# Side-chain swaps in an antibody Fv against a bacterial toxin

The antibody covers a surface of its target, a bacterial toxin, that has two distinct parts. The heavy chain lies over a hydrophobic patch, formed largely by strands and bordered by charged side chains. The light chain, together with CDR-H3, meets a helix and the following loop near the toxin's C terminus.

Target sequence: MKPINWNSDKNVALKIERGVSFEEVLVAISQGALLDVVIHPNEEKYQNQRIFIVRIRGYAYLVPFVETDGEIFLKTVIPSRNATKRYISKGKNNE

Starting Fv: VH: QVQLVQSGAEVKKPGASVKVSCKAFGYSFLYYMIHWVRQAPGQGLEWVGWIFPRFGWTNYAQKFQGRVTMTRDTSISTAYMELSRLRSDDTAVYYCARNGQGGPGLAIWGQGTMVTVSS VL: DIQMTQSPSSVSASVGDRVTIACRASESVDGALNWYQQRPGKAPQLLIYAADDLESGVPSRFSGSGSGTDFTLTINSLQPEDFATYYCQQSFFVPFTFGGGTKLEIK

Predicted starting complex, target first:
């Protein structure tokens, strides 16, 4: 399997600012909480970028990634109300 | 048009293995999860597992863990499900299915493959 | 594993009737609940995903509602082509289990 990598400073920022980490993404994937994989909506700007949709603690997160011959690189972890509504719960966080 | 086409019916004896194929057409095979779902005659639907073709990641229902193997051949856009140590209660139609665009439901289904396990 | 229980197991109704099918999860699946129609001898077809979103091409007489553990599929003004078996499925956590099915028979 290709290694999965990320920027360590981004991971620290995610923990502080969003309460989420790339390690939690890996745990979610390994535990069957990978809900979908989609193409980045802006293909022109983010060529070859795909997005994991993962469930962490009852919420959906978008995890943009790029793939090279040598690795899978995770770009960020974004909480998504729209993905939560589509994949998890309609009424959550929409007040 | 988006389509999943499965291999033909199989008749097997108890203790044997079966490998069902699911060939994808009309979409980017690598980046959609393929689920496998079975249905015993006259019974309901049972989820077997999924494979993510690009990386070969899998998740199997615990009931099938140790007997099912899901693989793929990316060069021919084909997913496979192999079930070993077959028993008579594995007699079922086996479906492959794919999620819709950006949604959780299984929007695209293969035609099904009947697997009959009998003495 | 999350168990999905459907009721009733079968129902007979007339063209034009309104039919409601229930699905209960053994633990919360929030809104991660999908509905499928299966005609005899055919593969299932997705009707509704995420509890209440209609799949493209599905007639508006179909609707879904619910969250948590209790969900319903409603068919308003039944048509002859609605004769089929209906399944719910949770997509909250693996294994993505299905309900036992509800067979709808048209009188």
């Amino acid at each position: 399997m290709k290694p999965i990598n990320w920027n360590s400073d981004k991971n620290v920022a995610l923990k502080i600012e969003r309460g989420v980490s790339f390690e939690e993404v890996l745990v979610a994937i390994s535990q069957g909480a990978l809900l979908d994989v989609v193409i980045h909506p802006n293909e022109e700007k983010y060529q070859n970028q795909r997005i994991f949709i993962v469930r962490i603690r009852g919420y959906a997160y978008l995890v943009p990634f790029v793939e090279t011959d040598g690795e899978i690189f995770l770009k960020t972890v974004i909480p998504s109300r729209n993905a939560t509504k589509r994949y998890i719960s309609k009424g959550k966080n929409n007040e | 048009q988006v389509q999943l086409v499965q291999s033909g019916a199989e008749v097997k004896k108890p203790g044997a293995s079966v490998k069902v194929s699911c060939k994808a057409f009309g979409y980017s095979f690598l980046y959609y999860m393929i689920h496998w779902v079975r249905q015993a005659p006259g019974q309901g639907l049972e989820w077997v597992g999924w494979i993510f073709p690009r990386f070969g990641w899998t998740n199997y229902a615990q009931k099938f863990q140790g007997r099912v193997t899901m693989t793929r051949d990316t060069s021919i856009s084909t997913a496979y499900m192999e079930l070993s140590r077959l028993r008579s209660d594995d007699t079922a139609v086996y479906y492959c299915a794919r999620n819709g665009q950006g949604g959780p439901g299984l929007a695209i289904w293969g035609q099904g493959t009947m697997v009959t396990v009998s003495s | 594993d999350i168990q999905m229980t459907q009721s009733p197991s079968s129902v007979s109704a007339s063209v034009g009737d309104r039919v409601t099918i229930a699905c209960r999860a053994s633990e919360s699946v929030d809104g991660a609940l999908n509905w499928y129609q299966q005609r005899p001898g055919k593969a299932p077809q997705l009707l509704i995903y995420a509890a209440d979103d209609l799949e493209s091409g599905v007639p508006s007489r179909f609707s879904g509602s619910g969250s948590g553990t209790d969900f319903t599929l409603t068919i308003n003004s039944l048509q002859p082509e609605d004769f089929a078996t209906y399944y719910c499925q949770q997509s909250f956590f693996v294994p993505f289990t299905f309900g036992g099915g509800t067979k709808l028979e048209i009188k």

All structures and binding outcomes here are computational predictions, and none has been measured. Antibody residues carry the prefix H: (heavy) or L: (light) and are numbered sequentially along each chain; residues without a prefix belong to the toxin. Each mutant is built on and compared with the parent, meaning the best design so far.

## H:F55Y + L:A50W

The H:F55Y + L:A50W mutant is predicted to bind more loosely than the parent and is set aside. In the parent, H:F55 sits against F52, F65, E67 and I72, and L:A50 rests on R86. Neither new side chain can be placed reliably. A hydroxyl in a mostly nonpolar site or an indole in place of a methyl could each be costly, but the cause is unresolved.

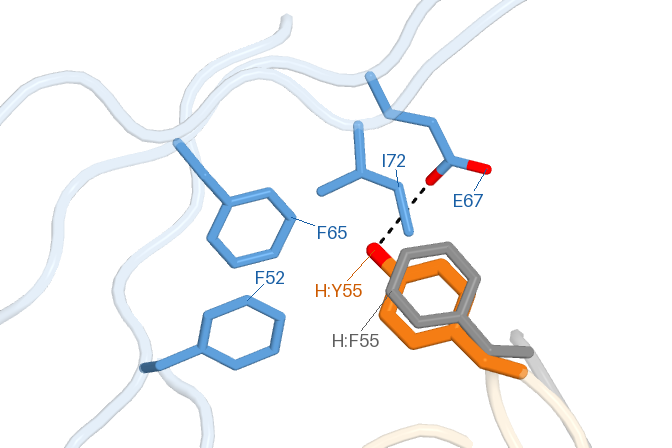
H:F55Y with toxin residues F52, F65, E67 and I72; close-ups show the old side chain in gray, the new one in orange and the toxin's residues in blue. In every panel, a dashed line is a polar contact in that particular model; a bond that most other predictions lack is treated as absent in the text.

## L:G31S

The L:G31S mutant is expected to engage the toxin far more strongly and becomes the parent. Glycine at this CDR-L1 position offers only a main-chain hydrogen bond with I88. Serine keeps it, lies against S89 and K90, and hydrogen bonds to the K90 backbone. Elsewhere, L:A50 gains a backbone hydrogen bond to K90, and H:W50 and H:N59 reach G32. The small hydroxyl side chain probably helps by securing the toxin loop through its main chain.

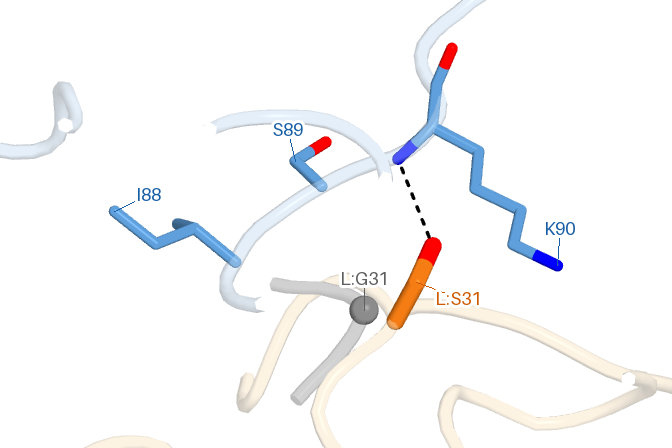
L:G31S with toxin residues I88, S89 and K90.

## L:F92Y + L:F93N

L:F92Y + L:F93N is predicted to make the Fv a more potent binder, and both CDR-L3 swaps are kept. L:Y92 preserves the backbone hydrogen bond to R55 and the packing against R55 and I88. L:F93 only grazes R55, whereas L:N93 hydrogen bonds to it. An amide is a plausible partner for a guanidinium group, although the two swaps' contributions cannot be separated.

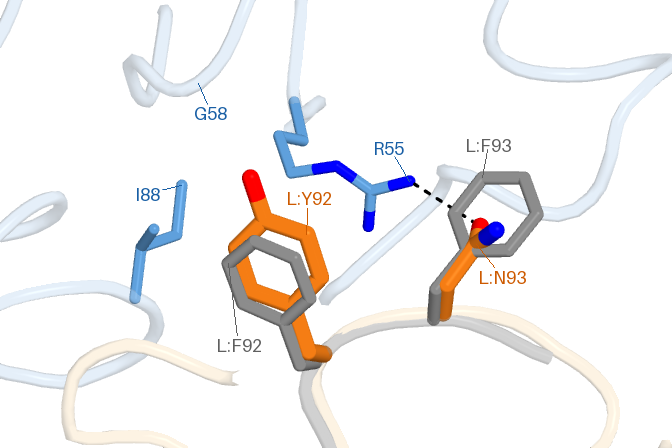
L:F92Y + L:F93N with toxin residues R55, G58 and I88.

## L:D30Y

The model suggests that L:D30Y raises affinity, and the swap is carried forward. Aspartate and tyrosine both rest against S89, so the contacts do not explain the gain. The broader, uncharged ring may simply cover this loop better.

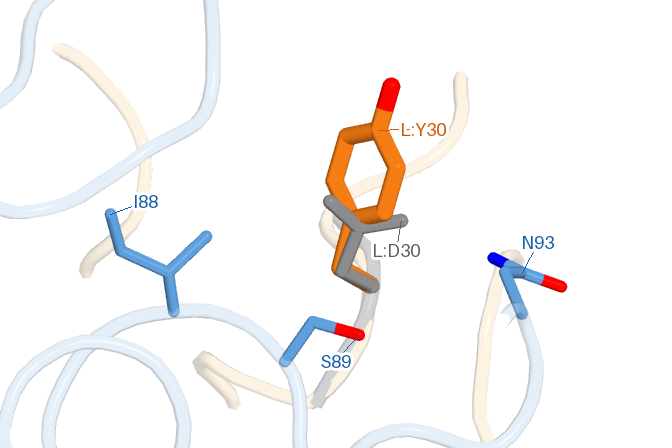
L:D30Y with toxin residues I88, S89 and N93.

## L:D53I

With L:D53I, the Fv is expected to bind less avidly, so the parent stands. L:D53 in CDR-L2 forms a salt bridge with K90. Isoleucine touches the lysine but cannot pair with its charge, which probably accounts for the decline. H:N59 also loses contact with G32.

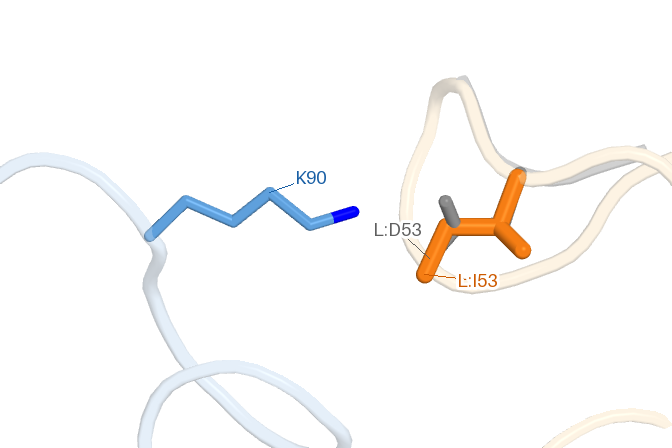
L:D53I with toxin residue K90.

## H:G103K + L:S31K

For H:G103K + L:S31K, computed affinity declines, and neither swap is kept. H:K103 in CDR-H3 retains the backbone hydrogen bond to Y87 and adds packing against R86, while L:Y30 gains contact with I88. L:K31 keeps serine's main-chain bond and packing but lacks its hydrogen bond to the K90 backbone. That loss, or added positive charge near R86 and K90, could be responsible.

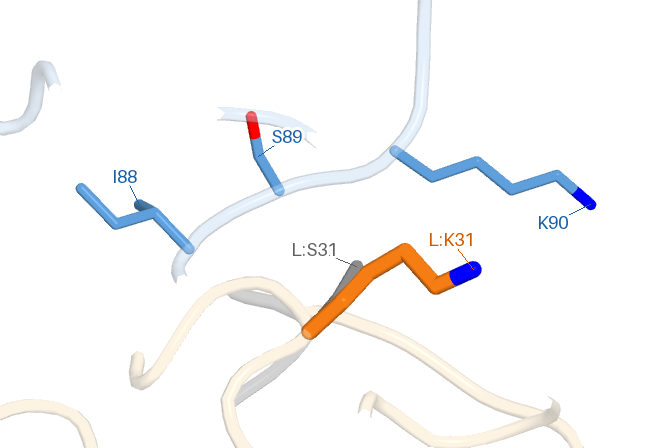
L:S31K with toxin residues I88, S89 and K90.

## L:Y92D

The L:Y92D mutant is predicted to be a far looser binder than the parent and is dropped. Aspartate keeps the backbone hydrogen bond to R55 and adds a salt bridge with it, but gives up the ring's packing against R55 and I88. A new contact between L:Y30 and I88 does not compensate. Aromatic packing appears to be worth more here than a complementary charge.

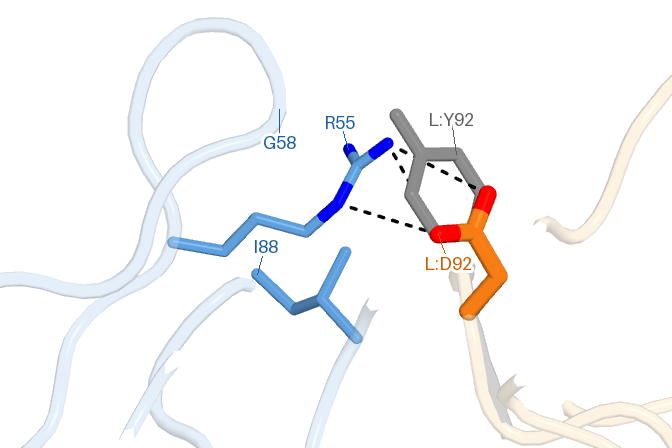
L:Y92D with toxin residues R55, G58 and I88.

## H:R54S + L:V94L

The H:R54S + L:V94L mutant is modelled as engaging the toxin less strongly, leaving the parent unchanged. H:R54 in CDR-H2 forms a salt bridge with E67 but lies near the like charge of K2. Serine removes both interactions and hydrogen bonds to R50 and E67. L:L94 touches G32 as valine does, while H:W50 and H:N59 leave G32 and H:Y31 loses its hydrogen bond to E67. Weaker pairing with E67 is a plausible cause, though either swap may contribute.

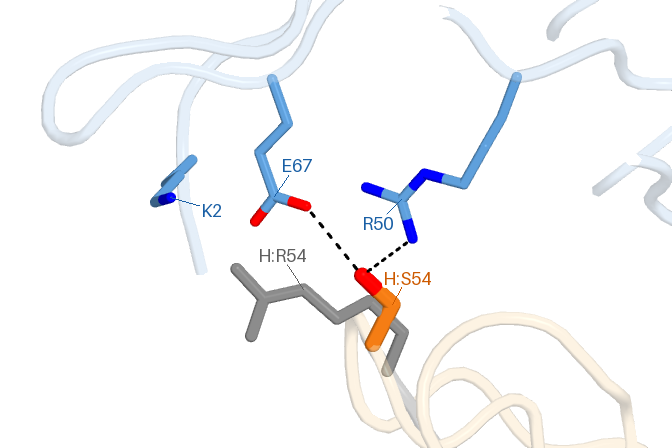
H:R54S with toxin residues K2, R50 and E67.

## H:Y31L + H:F52Y

H:Y31L + H:F52Y is predicted to render the Fv less potent at binding and is not retained. H:Y31 in CDR-H1 lies against R50 and hydrogen bonds to E67; leucine touches I39 and R50 but cannot make that bond. H:Y52 meets V37 just as phenylalanine does. H:R54 now sits near R50 instead of K2, and H:W50 and H:N59 leave G32. The smaller leucine may replace tyrosine's interactions poorly, but its effect is not isolated.

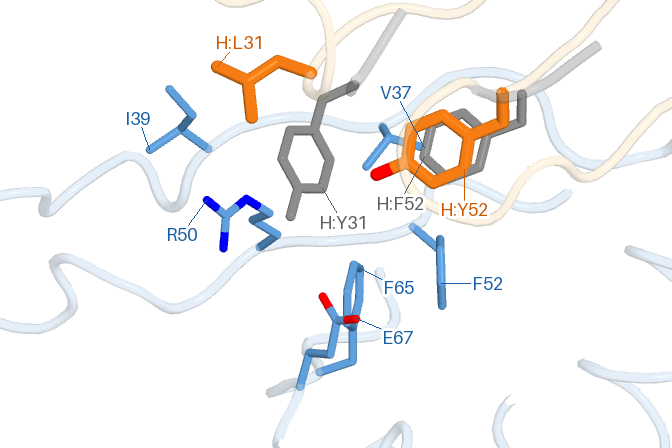
H:Y31L + H:F52Y with toxin residues V37, I39, R50, F52, F65 and E67.

## H:Y31M + L:D52E

The model suggests that H:Y31M + L:D52E leaves affinity much lower, and the parent stays. Methionine, like leucine, contacts I39 and R50 without bonding to E67. L:D52 forms a salt bridge with K90, whereas the longer glutamate merely rests on K90 and pairs with K92. H:M33 gains contact with D36, and H:W50 and H:N59 again leave G32. Conserving a charge need not conserve its partner, which may contribute to the large loss.

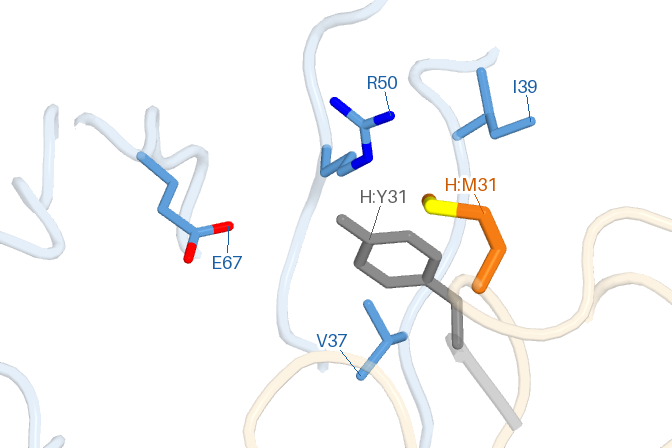
H:Y31M with toxin residues V37, I39, R50 and E67.

## L:S31Y

With L:S31Y, the Fv is expected to bind far less avidly, and serine is retained. Tyrosine keeps the main-chain bond with I88 and the packing against S89 and K90, but not the hydrogen bond to the K90 backbone. Its neighbor L:A32 also loses its main-chain bond with I88, although L:Y30 now touches that residue. The bulky ring seems to disturb the close pairing of CDR-L1 with the toxin backbone.

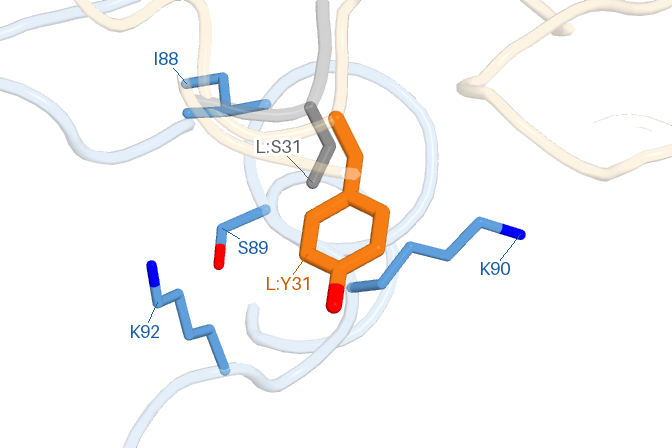
L:S31Y with toxin residues I88, S89, K90 and K92.

## L:Y30D + L:V94S

For L:Y30D + L:V94S, predicted affinity falls, and the pair is discarded. L:D30 touches I88 as well as S89, and L:S94 keeps valine's contact with G32. H:Y31 loses its bond to E67, and H:W50 and H:N59 lose G32. The local contacts explain little, but the result agrees with the earlier preference for L:Y30; the share due to L:V94S is unknown.

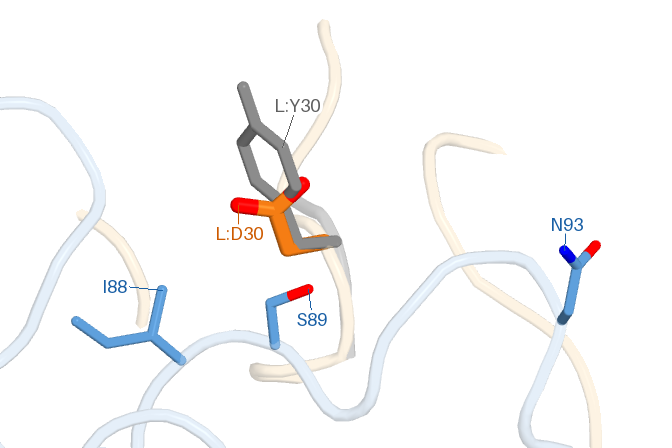
L:Y30D with toxin residues I88, S89 and N93.

## H:G103K + L:S31Y

The H:G103K + L:S31Y mutant is computed to bind more loosely than the parent and is not adopted. Lysine keeps glycine's backbone bond to Y87. Tyrosine again lacks the bond to the K90 backbone, and L:Y30 again reaches I88. Here L:A32 keeps its bond with I88, which may be why the decline is milder than with L:S31Y alone.

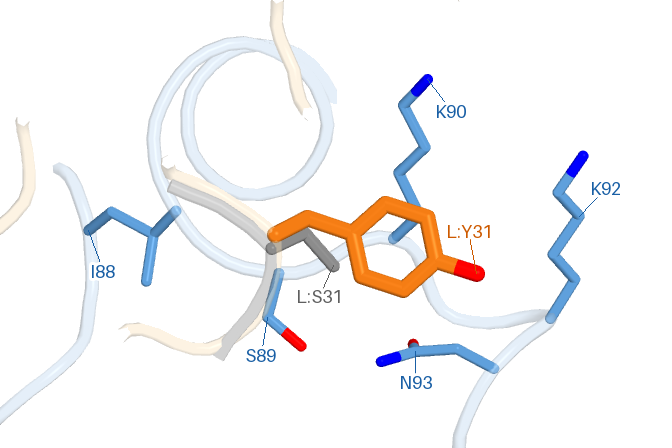
L:S31Y with toxin residues I88, S89, K90, K92 and N93.

## H:Y31W + H:F52L

The H:Y31W + H:F52L mutant is predicted to engage the toxin more strongly and becomes the parent. Tryptophan gives up the hydrogen bond to E67 but spreads across V37 and F65 as well as R50. H:L52 maintains the contact with V37, and H:W57 gains I72. Broader nonpolar coverage plausibly outweighs the lost bond, perhaps with leucine making room for the indole, though neither swap is tested alone. H:W50 and H:N59 leave G32 here too, so those contacts appear dispensable.

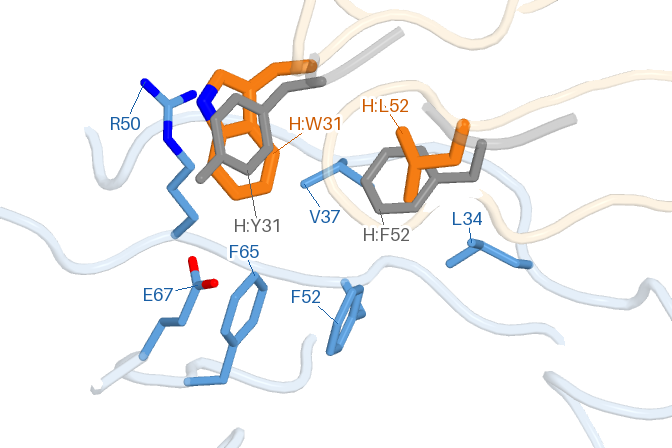
H:Y31W + H:F52L with toxin residues L34, V37, R50, F52, F65 and E67.

## H:W31D + H:W57Y

H:W31D + H:W57Y is expected to make the Fv a much less potent binder, so both tryptophans stay. H:D31 forms a salt bridge with R50 and touches I39, but leaves V37 and F65. H:Y57 keeps M1, I4 and I29 while losing tryptophan's reach to L34, F52 and I72. H:R54 now packs against E67 and lies near the like charge of R50. Both swaps uncover hydrophobic surface, which the new salt bridge apparently cannot offset.

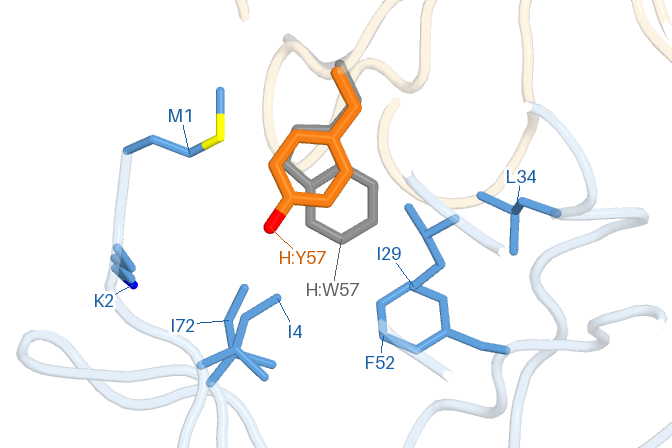
H:W57Y with toxin residues M1, K2, I4, I29, L34, F52 and I72.

## H:F55I + L:N93E

The model suggests that H:F55I + L:N93E lowers affinity, and the parent is kept. Isoleucine holds F52 and I72 but no longer reaches F65 or E67. Despite its opposite charge, L:E93 only brushes R55, to which asparagine hydrogen bonds. H:W57 also loses I72, while H:R54 gains packing against E67. Reduced packing, the missing bond or both could explain the result.

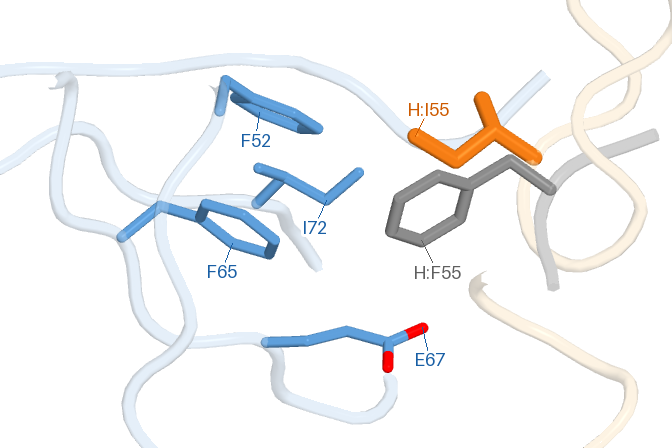
H:F55I with toxin residues F52, F65, E67 and I72.

## The resulting Fv and the toxin's preferences

The best design combines H:Y31W + H:F52L + L:D30Y + L:G31S + L:F92Y + L:F93N. It is predicted to bind far better than the starting Fv, and its interface is modelled with confidence.

Final Fv: VH: QVQLVQSGAEVKKPGASVKVSCKAFGYSFLWYMIHWVRQAPGQGLEWVGWILPRFGWTNYAQKFQGRVTMTRDTSISTAYMELSRLRSDDTAVYYCARNGQGGPGLAIWGQGTMVTVSS VL: DIQMTQSPSSVSASVGDRVTIACRASESVYSALNWYQQRPGKAPQLLIYAADDLESGVPSRFSGSGSGTDFTLTINSLQPEDFATYYCQQSYNVPFTFGGGTKLEIK

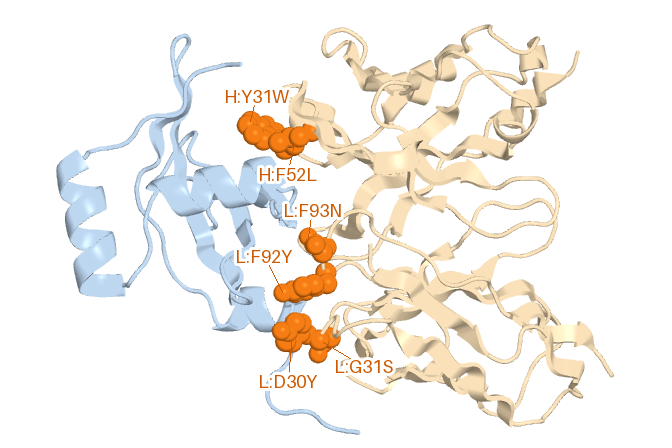
The whole final complex, with the toxin in pale blue, the Fv in pale orange and side chains that differ from the start as orange spheres.

Over the hydrophobic patch, the predictions favor large aromatics: H:W31 on V37 and F65, accompanied by H:L52; H:F55 on F52, F65 and I72; and H:W57 reaching from the toxin's N terminus to L34, F52 and I72. At the edge, H:R54 pairs with E67. Around R55, they favor a ring at L:92 beside a neutral hydrogen-bonding residue at L:93.

Along the helix and loop, backbone hydrogen bonds carry much of the modelled interface: H:G102 and H:G103 hold the R86 and Y87 segment, and L:S31 and L:A32 hold I88. Here the predictions favor a small hydroxyl side chain at L:31, tyrosine at L:30, and aspartates at L:52 and L:53 to pair with K90.

They disfavor bulk at L:31, removing the charge at L:53, and trading aromatic packing for a salt bridge. The heavy-chain preferences and those at L:52 and L:93 rest on paired swaps and are therefore less certain.